# Tuning a minibinder against HpaR

A leucine on a helix of HpaR, the homoprotocatechuate degradation operon regulator from Alphaproteobacteria, offers a hydrophobic landing spot amid small and charged side chains. A 72-residue minibinder is modelled against this site. Every structure and outcome here is a prediction, with no binding measurements behind it.

Target sequence: MALLRAREVIMTHFRPMLARHDITEQQWRVLRVLAESGPLEATELANRASILPPSLTRIIKTMEERRFISRNKVKGDGRRARLAIRSAGLALIEDLSPERTAIYEAIEHRYGAEQQERLLDLLESLIQTESSTDQS

Starting binder: EFYYYANEDLSEEELKKLLDDMEAYVDMYGDEDDRDIFRRLVSRVRRDGNYNSTLARALINIYIVYFADEDD

Predicted structure:
Amino acid sequence: MALLRAREVIMTHFRPMLARHDITEQQWRVLRVLAESGPLEATELANRASILPPSLTRIIKTMEERRFISRNKVKGDGRRARLAIRSAGLALIEDLSPERTAIYEAIEHRYGAEQQERLLDLLESLIQTESSTDQS
Amino acid sequence: EFYYYANEDLSEEELKKLLDDMEAYVDMYGDEDDRDIFRRLVSRVRRDGNYNSTLARALINIYIVYFADEDD
């Protein structure tokens, strides 16, 4: 429950930014995951972005049409595809970066830089532990 | 194992070299929109001097994926 409430409080700051750039939170998560992880098959992308597979199918179609992502064939197997961020998707992340940085800096000033760093470390640790277990 | 040129195993100099190659290669094969976007993003990485940034790694991964199938 605390994680859900913390996420919603933080996202309240980001939703106006996303709306000004005409993207949804889920589209933003897809872009971030692909920028950080590189190309992923849809199942892996759904898991890492915390998006239900039926929802991800529709989101991918929209994002391909907007040229934010592409399907790229796996080398040696032309029938398998991975989803990858395109330069336009990276440009969108870049365009959002000053606003995102300003939002994070405001949160950091209120919460405290040391406390924020510790929180991020703990969240990373939790994600690493549970992601390895879930993938087994 | 999920291995991609995720830059975790590459030195900063190797990442810089790949980024330089990407910029030159896009000039040959990208369209006008791709070239403009790539140039702008590469310029930002060079200005910041951080070749291990998320932006730099994402650009390198686009280069690898975008041109890997061209070698068929």
């Amino acid at each position: 429950m605390a994680l859900l409430r913390a996420r919603e409080v933080i996202m309240t700051h980001f939703r106006p930014m996303l709306a000004r750039h005409d993207i949804t939170e889920q589209q933003w998560r897809v872009l971030r995951v692909l920028a950080e992880s590189g190309p992923l098959e849809a199942t892996e992308l759904a898991n890492r972005a915390s998006i239900l597979p039926p929802s991800l199918t529709r989101i991918i179609k929209t994002m391909e049409e907007r040229r934010f992502i592409s399907r790229n064939k796996v080398k040696g197997d032309g029938r398998r595809a991975r989803l990858a961020i395109r330069s336009a998707g990276l440009a969108l992340i870049e365009d959002l970066s000053p606003e995102r940085t300003a939002i994070y800096e405001a949160i950091e000033h209120r919460y405290g830089a040391e406390q924020q760093e510790r929180l991020l470390d703990l969240l990373e640790s939790l994600i690493q532990t549970e992601s390895s277990t879930d993938q087994s | 194992e999920f291995y991609y040129y995720a830059n975790e195993d590459l030195s900063e100099e190797e990442l810089k070299k790949l980024l330089d190659d990407m910029e030159a290669y896009v000039d040959m094969y990208g369209d006008e929109d791709d070239r403009d976007i790539f140039r702008r993003l590469v310029s930002r990485v060079r200005r910041d001097g951080n070749y291990n940034s998320t932006l730099a790694r994402a650009l390198i991964n686009i280069y690898i994926v975008y041109f890997a199938d061209e070698d068929d």

That leucine is the target's Leu90. At the outset, it is covered by the binder's Leu41 on helix 2 and Leu55, Ala58, Leu59 and Ile62 on helix 3. In each round, a script makes swaps in the best binder so far, called the template, and the variant is compared with it.

## Round 1: D34A/R40Q

With D34A/R40Q, the binder is predicted to bind more weakly, and the template stays. Both positions lie on helix 2, where Asp34 grazes the target's Arg86 and Ser87 and Arg40 has no stable partner. The variant cannot be placed reliably. Losing an acid near the target's arginine may matter, but the swaps cannot be separated.

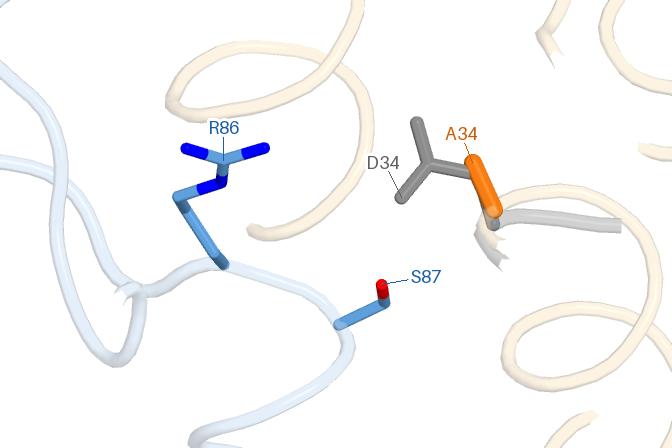
D34A near target Arg86 and Ser87, with the variant laid onto the earlier pose; old side chains are gray, new ones orange and target residues blue. These views use one predicted model apiece and draw its polar contacts as dashes; a bond that most other predictions lack is treated as absent in the text.

## Round 2: F38I

F38I improves the modelled interface and becomes the template. The binder's Phe38, on helix 2, only skims the target's Ser87, whereas isoleucine sits against it. Binder Asp34 also gains a hydrogen bond to that serine. The smaller side chain probably lets the helix settle more snugly.

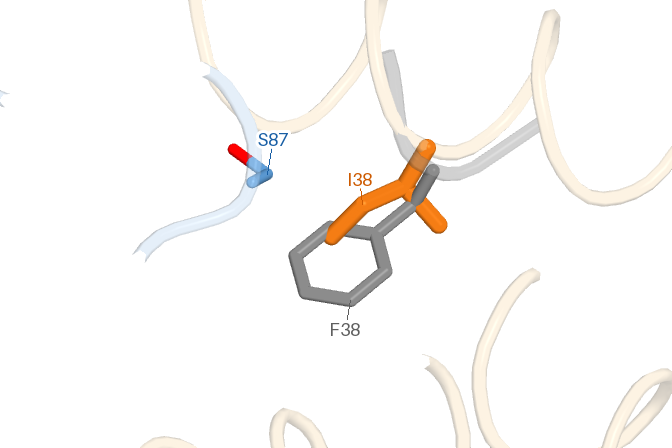
F38I beside target Ser87.

## Round 3: L55Y/L59I/N61Q

L55Y/L59I/N61Q is far less likely to bind, by the model, and is dropped. On the template's helix 3, both leucines touch the target's Leu90, Leu55 also meets Glu94, and Asn61 brushes target Gly38. No dependable pose emerges for the variant. A bulky tyrosine and an isoleucine that branches near the backbone could each disturb the hydrophobic fit.

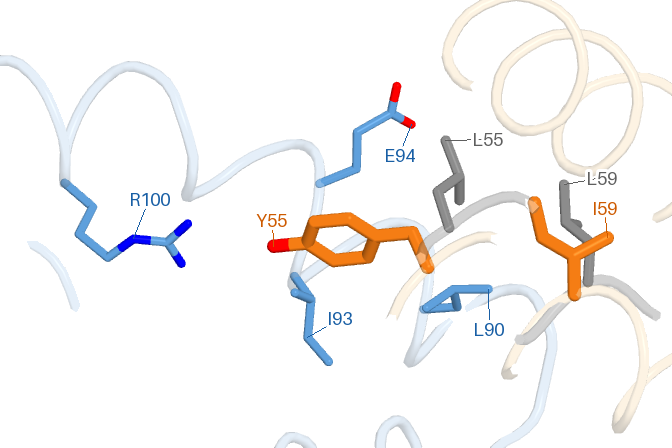
L55Y and L59I with target Leu90, Ile93, Glu94 and Arg100.

## Round 4: D34E/V65A

D34E/V65A is inferior by the score, so the template is unchanged. Binder Asp34 now holds a salt bridge to the target's Arg86 alongside its bond to Ser87, while binder Val65 on helix 3 rests on target Pro39. The variant's placement is uncertain. Glutamate keeps the charge but may overreach, and alanine offers less surface for packing.

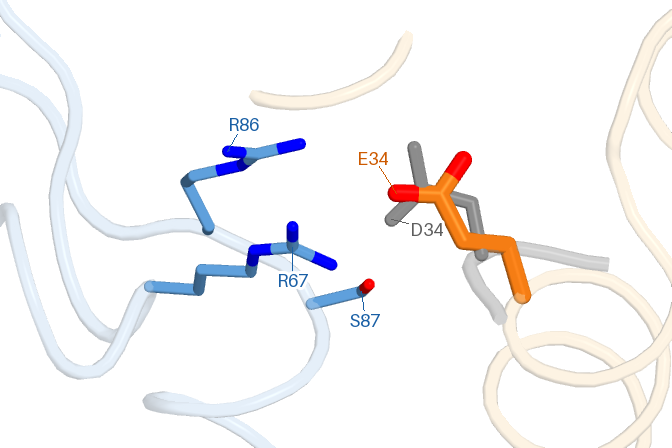
D34E with target Arg67, Arg86 and Ser87.

## Round 5: M22L/D33E/R44K

M22L/D33E/R44K is predicted to bind more tightly, and all three swaps carry forward. Binder position 22, on helix 1, has no lasting target contact either way. On helix 2, Glu33 forms a salt bridge to the target's Arg67 that the shorter aspartate lacks. Lys44 gives up the arginine's bridge to target Asp95 and only grazes Glu94, but in the new template binder Arg40 pairs with Asp95. Binder Ile37 also picks up target Ala91. No one swap can be credited.

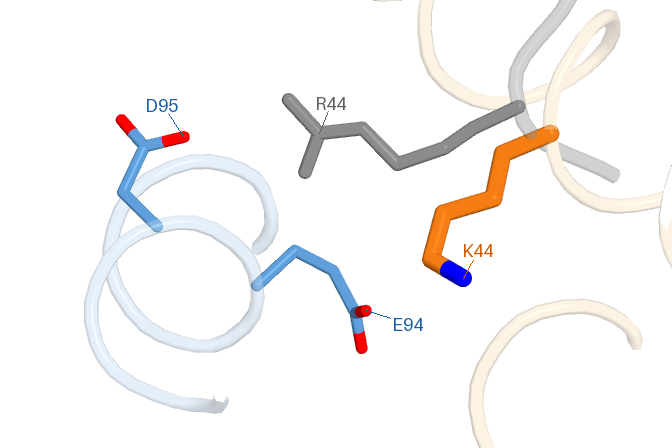
R44K near target Glu94 and Asp95.

## Round 6: E1Q/I38L/R40H

The modelled interface deteriorates sharply with E1Q/I38L/R40H, which is set aside. The binder's first residue stays out of contact, and Leu38 meets the target's Ser87 as isoleucine does. His40, shorter and mostly neutral, loses the salt bridge to target Asp95, a plausible cost. Binder Ile37 also leaves target Ala91, and binder Ile62 leaves Ile85 and Leu90. A new backbone hydrogen bond between binder Asp69 and target Lys75 evidently does not compensate.

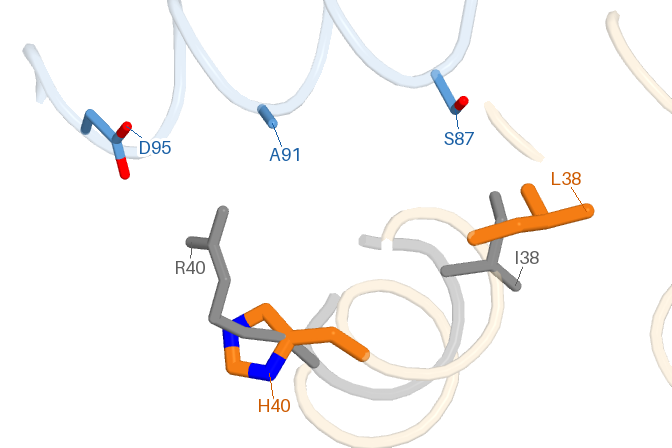
I38L and R40H with target Ser87, Ala91 and Asp95.

## Round 7: D69E

D69E leaves predicted binding about the same and is not adopted. Late in the binder's helix 3, aspartate just reaches the target's Lys75, and glutamate finds no steady partner. Binder Thr54 and Ile62 gain some packing while Ile37 loses some, to little net effect.

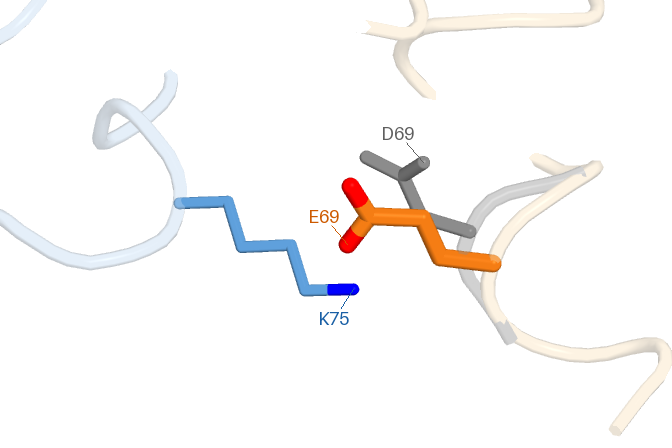
D69E near target Lys75.

## Round 8: R40E/L55Q

R40E/L55Q is predicted to bind much more weakly, and the template stands. Reversing the charge at binder position 40 removes the salt bridge to the target's Asp95. Binder Gln55 still lies against target Glu94 and adds a hydrogen bond to it, but abandons Leu90. Binder Ile37 loses target Ala91 too. The new polar bond seems a poor trade for the ion pair and hydrophobic cover.

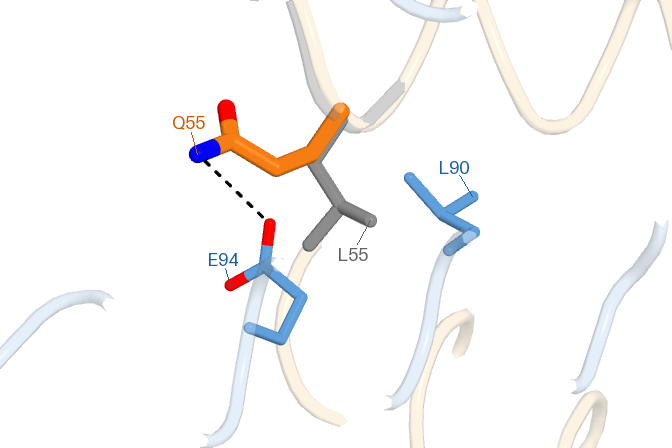
L55Q with target Leu90 and Glu94.

## Round 9: I37H

By the model, I37H is more likely to bind, and it becomes the template. On helix 2, histidine covers the same target residues as isoleucine: Ser87, Ala88 and Ala91. Its flat, polar ring may suit these small side chains, though the contacts do not clearly explain the gain. Elsewhere, binder Ile62 gains target Arg86, binder Val65 leaves target Pro39, and binder Tyr66 loses a hydrogen bond to the backbone of target Ile85.

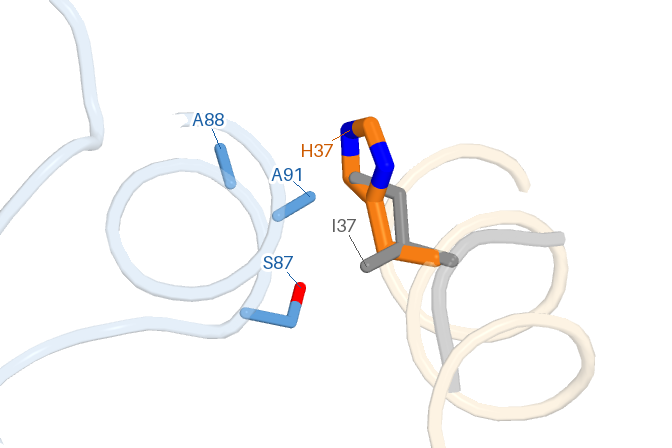
I37H with target Ser87, Ala88 and Ala91.

## Round 10: Y4H/D34V/R40N

Y4H/D34V/R40N is far inferior by the score and is discarded. In the template, binder loop residue Tyr4 lies against the target's Pro39 and Arg82 and hydrogen bonds to the latter. Binder Asp34 and Arg40 bridge to target Arg86 and Asp95. The variant shrinks the ring and removes both charges, which may together explain why it has no trustworthy pose.

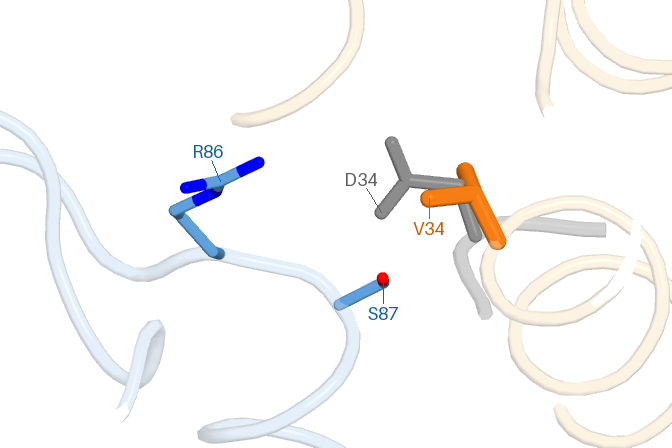
D34V with target Arg86 and Ser87.

## Round 11: D69E

On the current template, D69E again scores about level and is not kept. Neither acid at binder position 69 holds a target contact. Binder Tyr66 gains packing and a hydrogen bond with target Asn72, without a clear benefit.

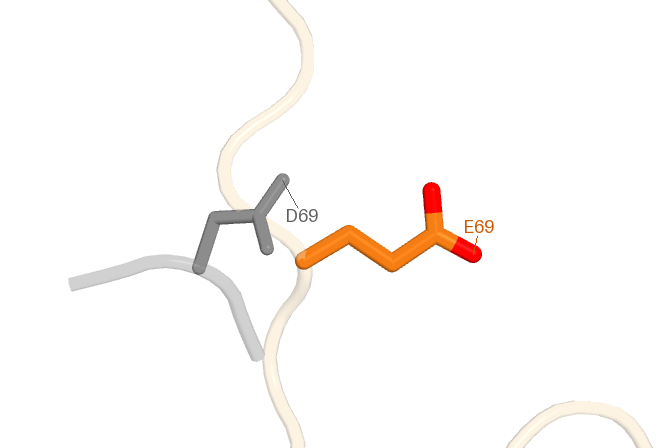
D69E, with no target residue close enough to draw.

## Round 12: L41I/V65H/E70Y

L41I/V65H/E70Y makes the modelled interface deteriorate badly, so the template remains. Binder Ile41 keeps the target's Leu90 and Ala91 but loses Glu94, which binder Lys44 now leans on. Binder His65 adds target Asn72 to valine's contact with Ala84, and binder Tyr70 lacks glutamate's faint touch on target Lys75. Meanwhile, binder Tyr66 loses target Ser70 and Ala84, including a hydrogen bond to the Ala84 backbone. The larger histidine next door may be displacing it.

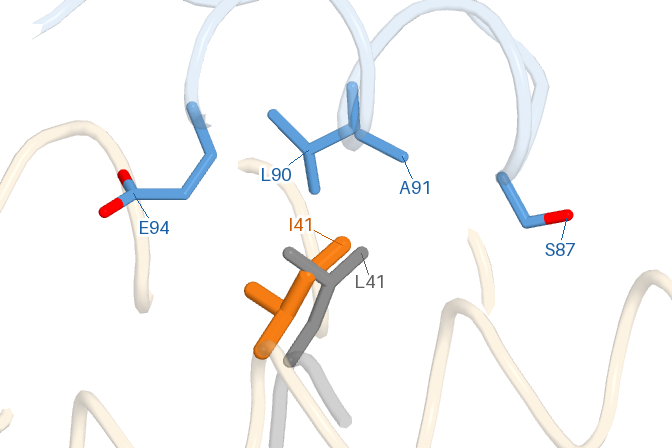
L41I with target Ser87, Leu90, Ala91 and Glu94.

## Round 13: K44D

K44D alone is predicted to weaken binding and is rejected. The binder's lysine makes only slight contact with the target's Glu94, but aspartate puts a like charge close to it, so repulsion is a likely cause. Binder Asp34 also loses its salt bridge to target Arg86.

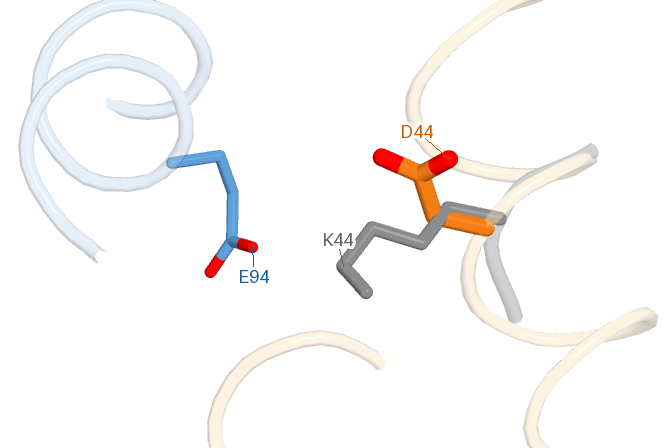
K44D near target Glu94.

## Round 14: A58V/L59H/Y66W

The model rates A58V/L59H/Y66W much less likely to bind, and the template holds. On helix 3, binder Ala58 and Leu59 touch the target's Leu90. Binder Tyr66 nestles among target Ser70, Ala84, Ile85 and Arg86, hydrogen bonding to the Ala84 backbone. The variant has no reliable placement. Valine adds bulk, histidine adds polarity and tryptophan lacks the hydroxyl, and any of these could hurt.

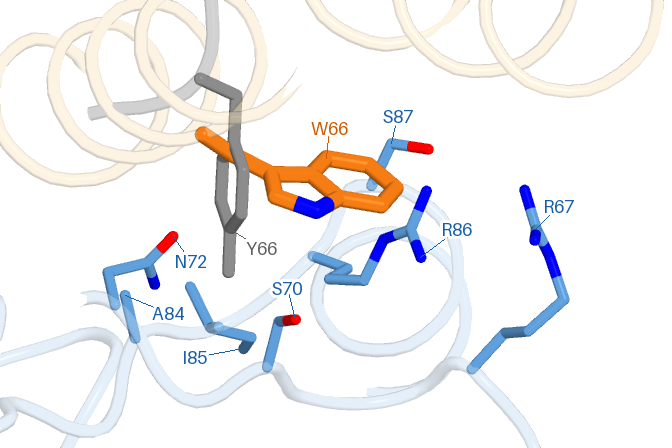
Y66W with target Arg67, Ser70, Asn72 and Ala84 to Ser87, with the variant laid onto the earlier pose.

## Round 15: D34G/L41N/L55Y

Predicted binding is far weaker for D34G/L41N/L55Y, which goes no further. Glycine removes the side chain linking binder position 34 to the target's Arg86 and Ser87, and may loosen helix 2. The other swaps replace leucines that both meet target Leu90 and Glu94, one with a small polar group and one with a large ring. The pose is too uncertain to assign blame.

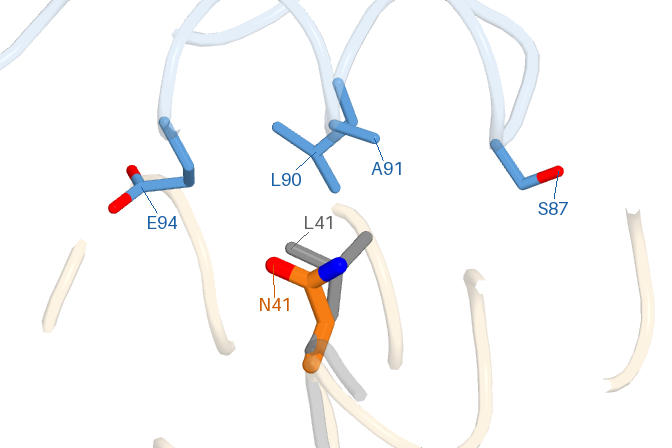
L41N with target Ser87, Leu90, Ala91 and Glu94, with the variant laid onto the earlier pose.

## Round 16: E32P

E32P makes little difference to the score and is not carried forward. Neither residue engages the target, and proline is often tolerated at the start of a helix, as here on helix 2. Binder Ala58 gains target Ala35, while binder Ile62 loses target Arg86.

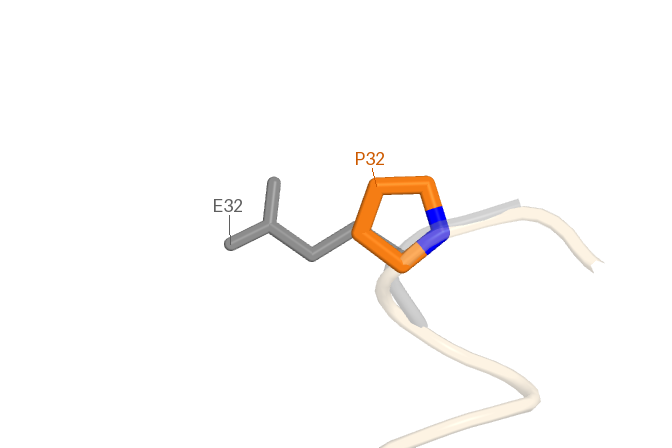
E32P, with no target residue near enough to show.

## Round 17: E33Q

E33Q is about as likely to bind as the template, by the model, so glutamate stays. The binder's salt bridge to target Arg67 becomes a hydrogen bond, and binder His37 gains a hydrogen bond to target Ser87. Reach may matter more than charge at position 33.

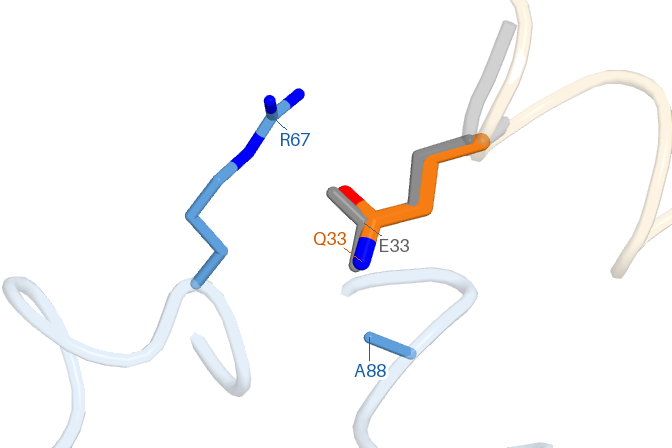
E33Q with target Arg67 and Ala88.

## Round 18: Y25H/E70K

Y25H/E70K is superior by the score and becomes the template. Binder position 25, on helix 1, has no stable target contact before or after. On helix 3, Lys70 lacks even the glutamate's glancing contact with target Lys75. The contacts do not explain this gain.

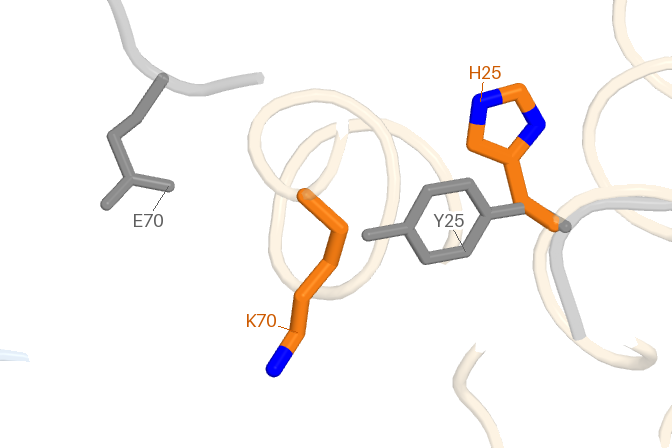
E70K and Y25H, with the old binder laid onto the new pose and no target residue close enough to draw.

## Round 19: N61D/A68E

With N61D/A68E, the modelled interface deteriorates greatly, and the template is retained. On helix 3, binder Asn61 skims the target's Gly38 and Pro39, whereas aspartate presses against Pro39. Binder position 68 stays out of contact. Binder Tyr66 loses its packing with target Ala84 and Arg86 and its bond to the Ala84 backbone. A charge against nonpolar proline may be unfavorable and could shift the helix.

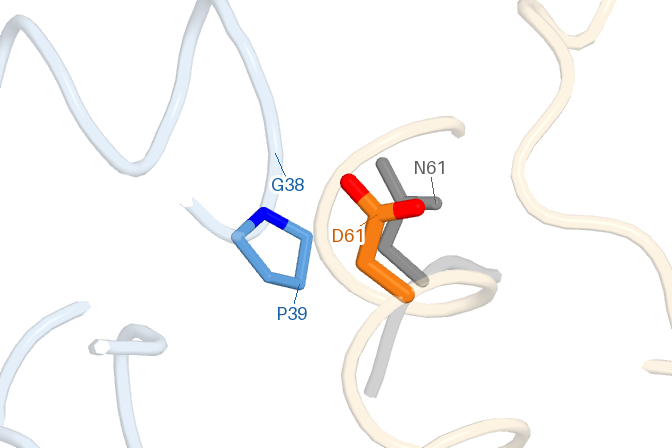
N61D with target Gly38 and Pro39.

## The resulting binder

The best design comes from round 18 and carries M22L/Y25H/D33E/I37H/F38I/R44K/E70K. It is predicted to bind far more tightly than the starting binder, with a confidently modelled interface.

Final binder: EFYYYANEDLSEEELKKLLDDLEAHVDMYGDEEDRDHIRRLVSKVRRDGNYNSTLARALINIYIVYFADKDD

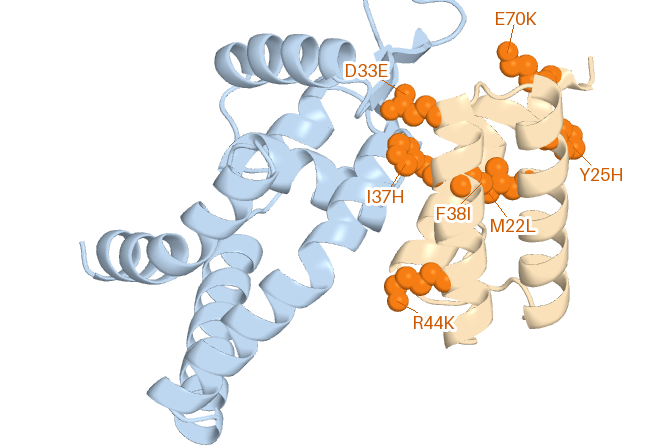
The final complex, with the target pale blue, the binder pale orange and side chains that differ from the start as orange spheres.

## What HpaR wants from a binder

The predictions favor hydrophobic cover over the target's Leu90, supplied by binder Leu41, Leu55, Ala58, Leu59 and Ile62. Beside this core, single swaps support isoleucine over phenylalanine at binder position 38 and histidine over isoleucine at 37, both against target Ser87. Binder Val65 and Tyr66 hold the target's strand at Ala84, with the tyrosine bonding to its backbone.

Around the rim, the model favors matched charges: binder Asp34 for target Arg86 and Ser87, and binder Arg40 for target Asp95. Binder Asp31 and Glu33 pair with target Arg67, although glutamine serves about as well at 33.

The predictions argue against an acid at binder position 44, near target Glu94. They also discourage bulky or polar replacements in the core and changes to binder Asp34, Arg40, Asn61, Val65 or Tyr66, though that evidence comes only from combined swaps.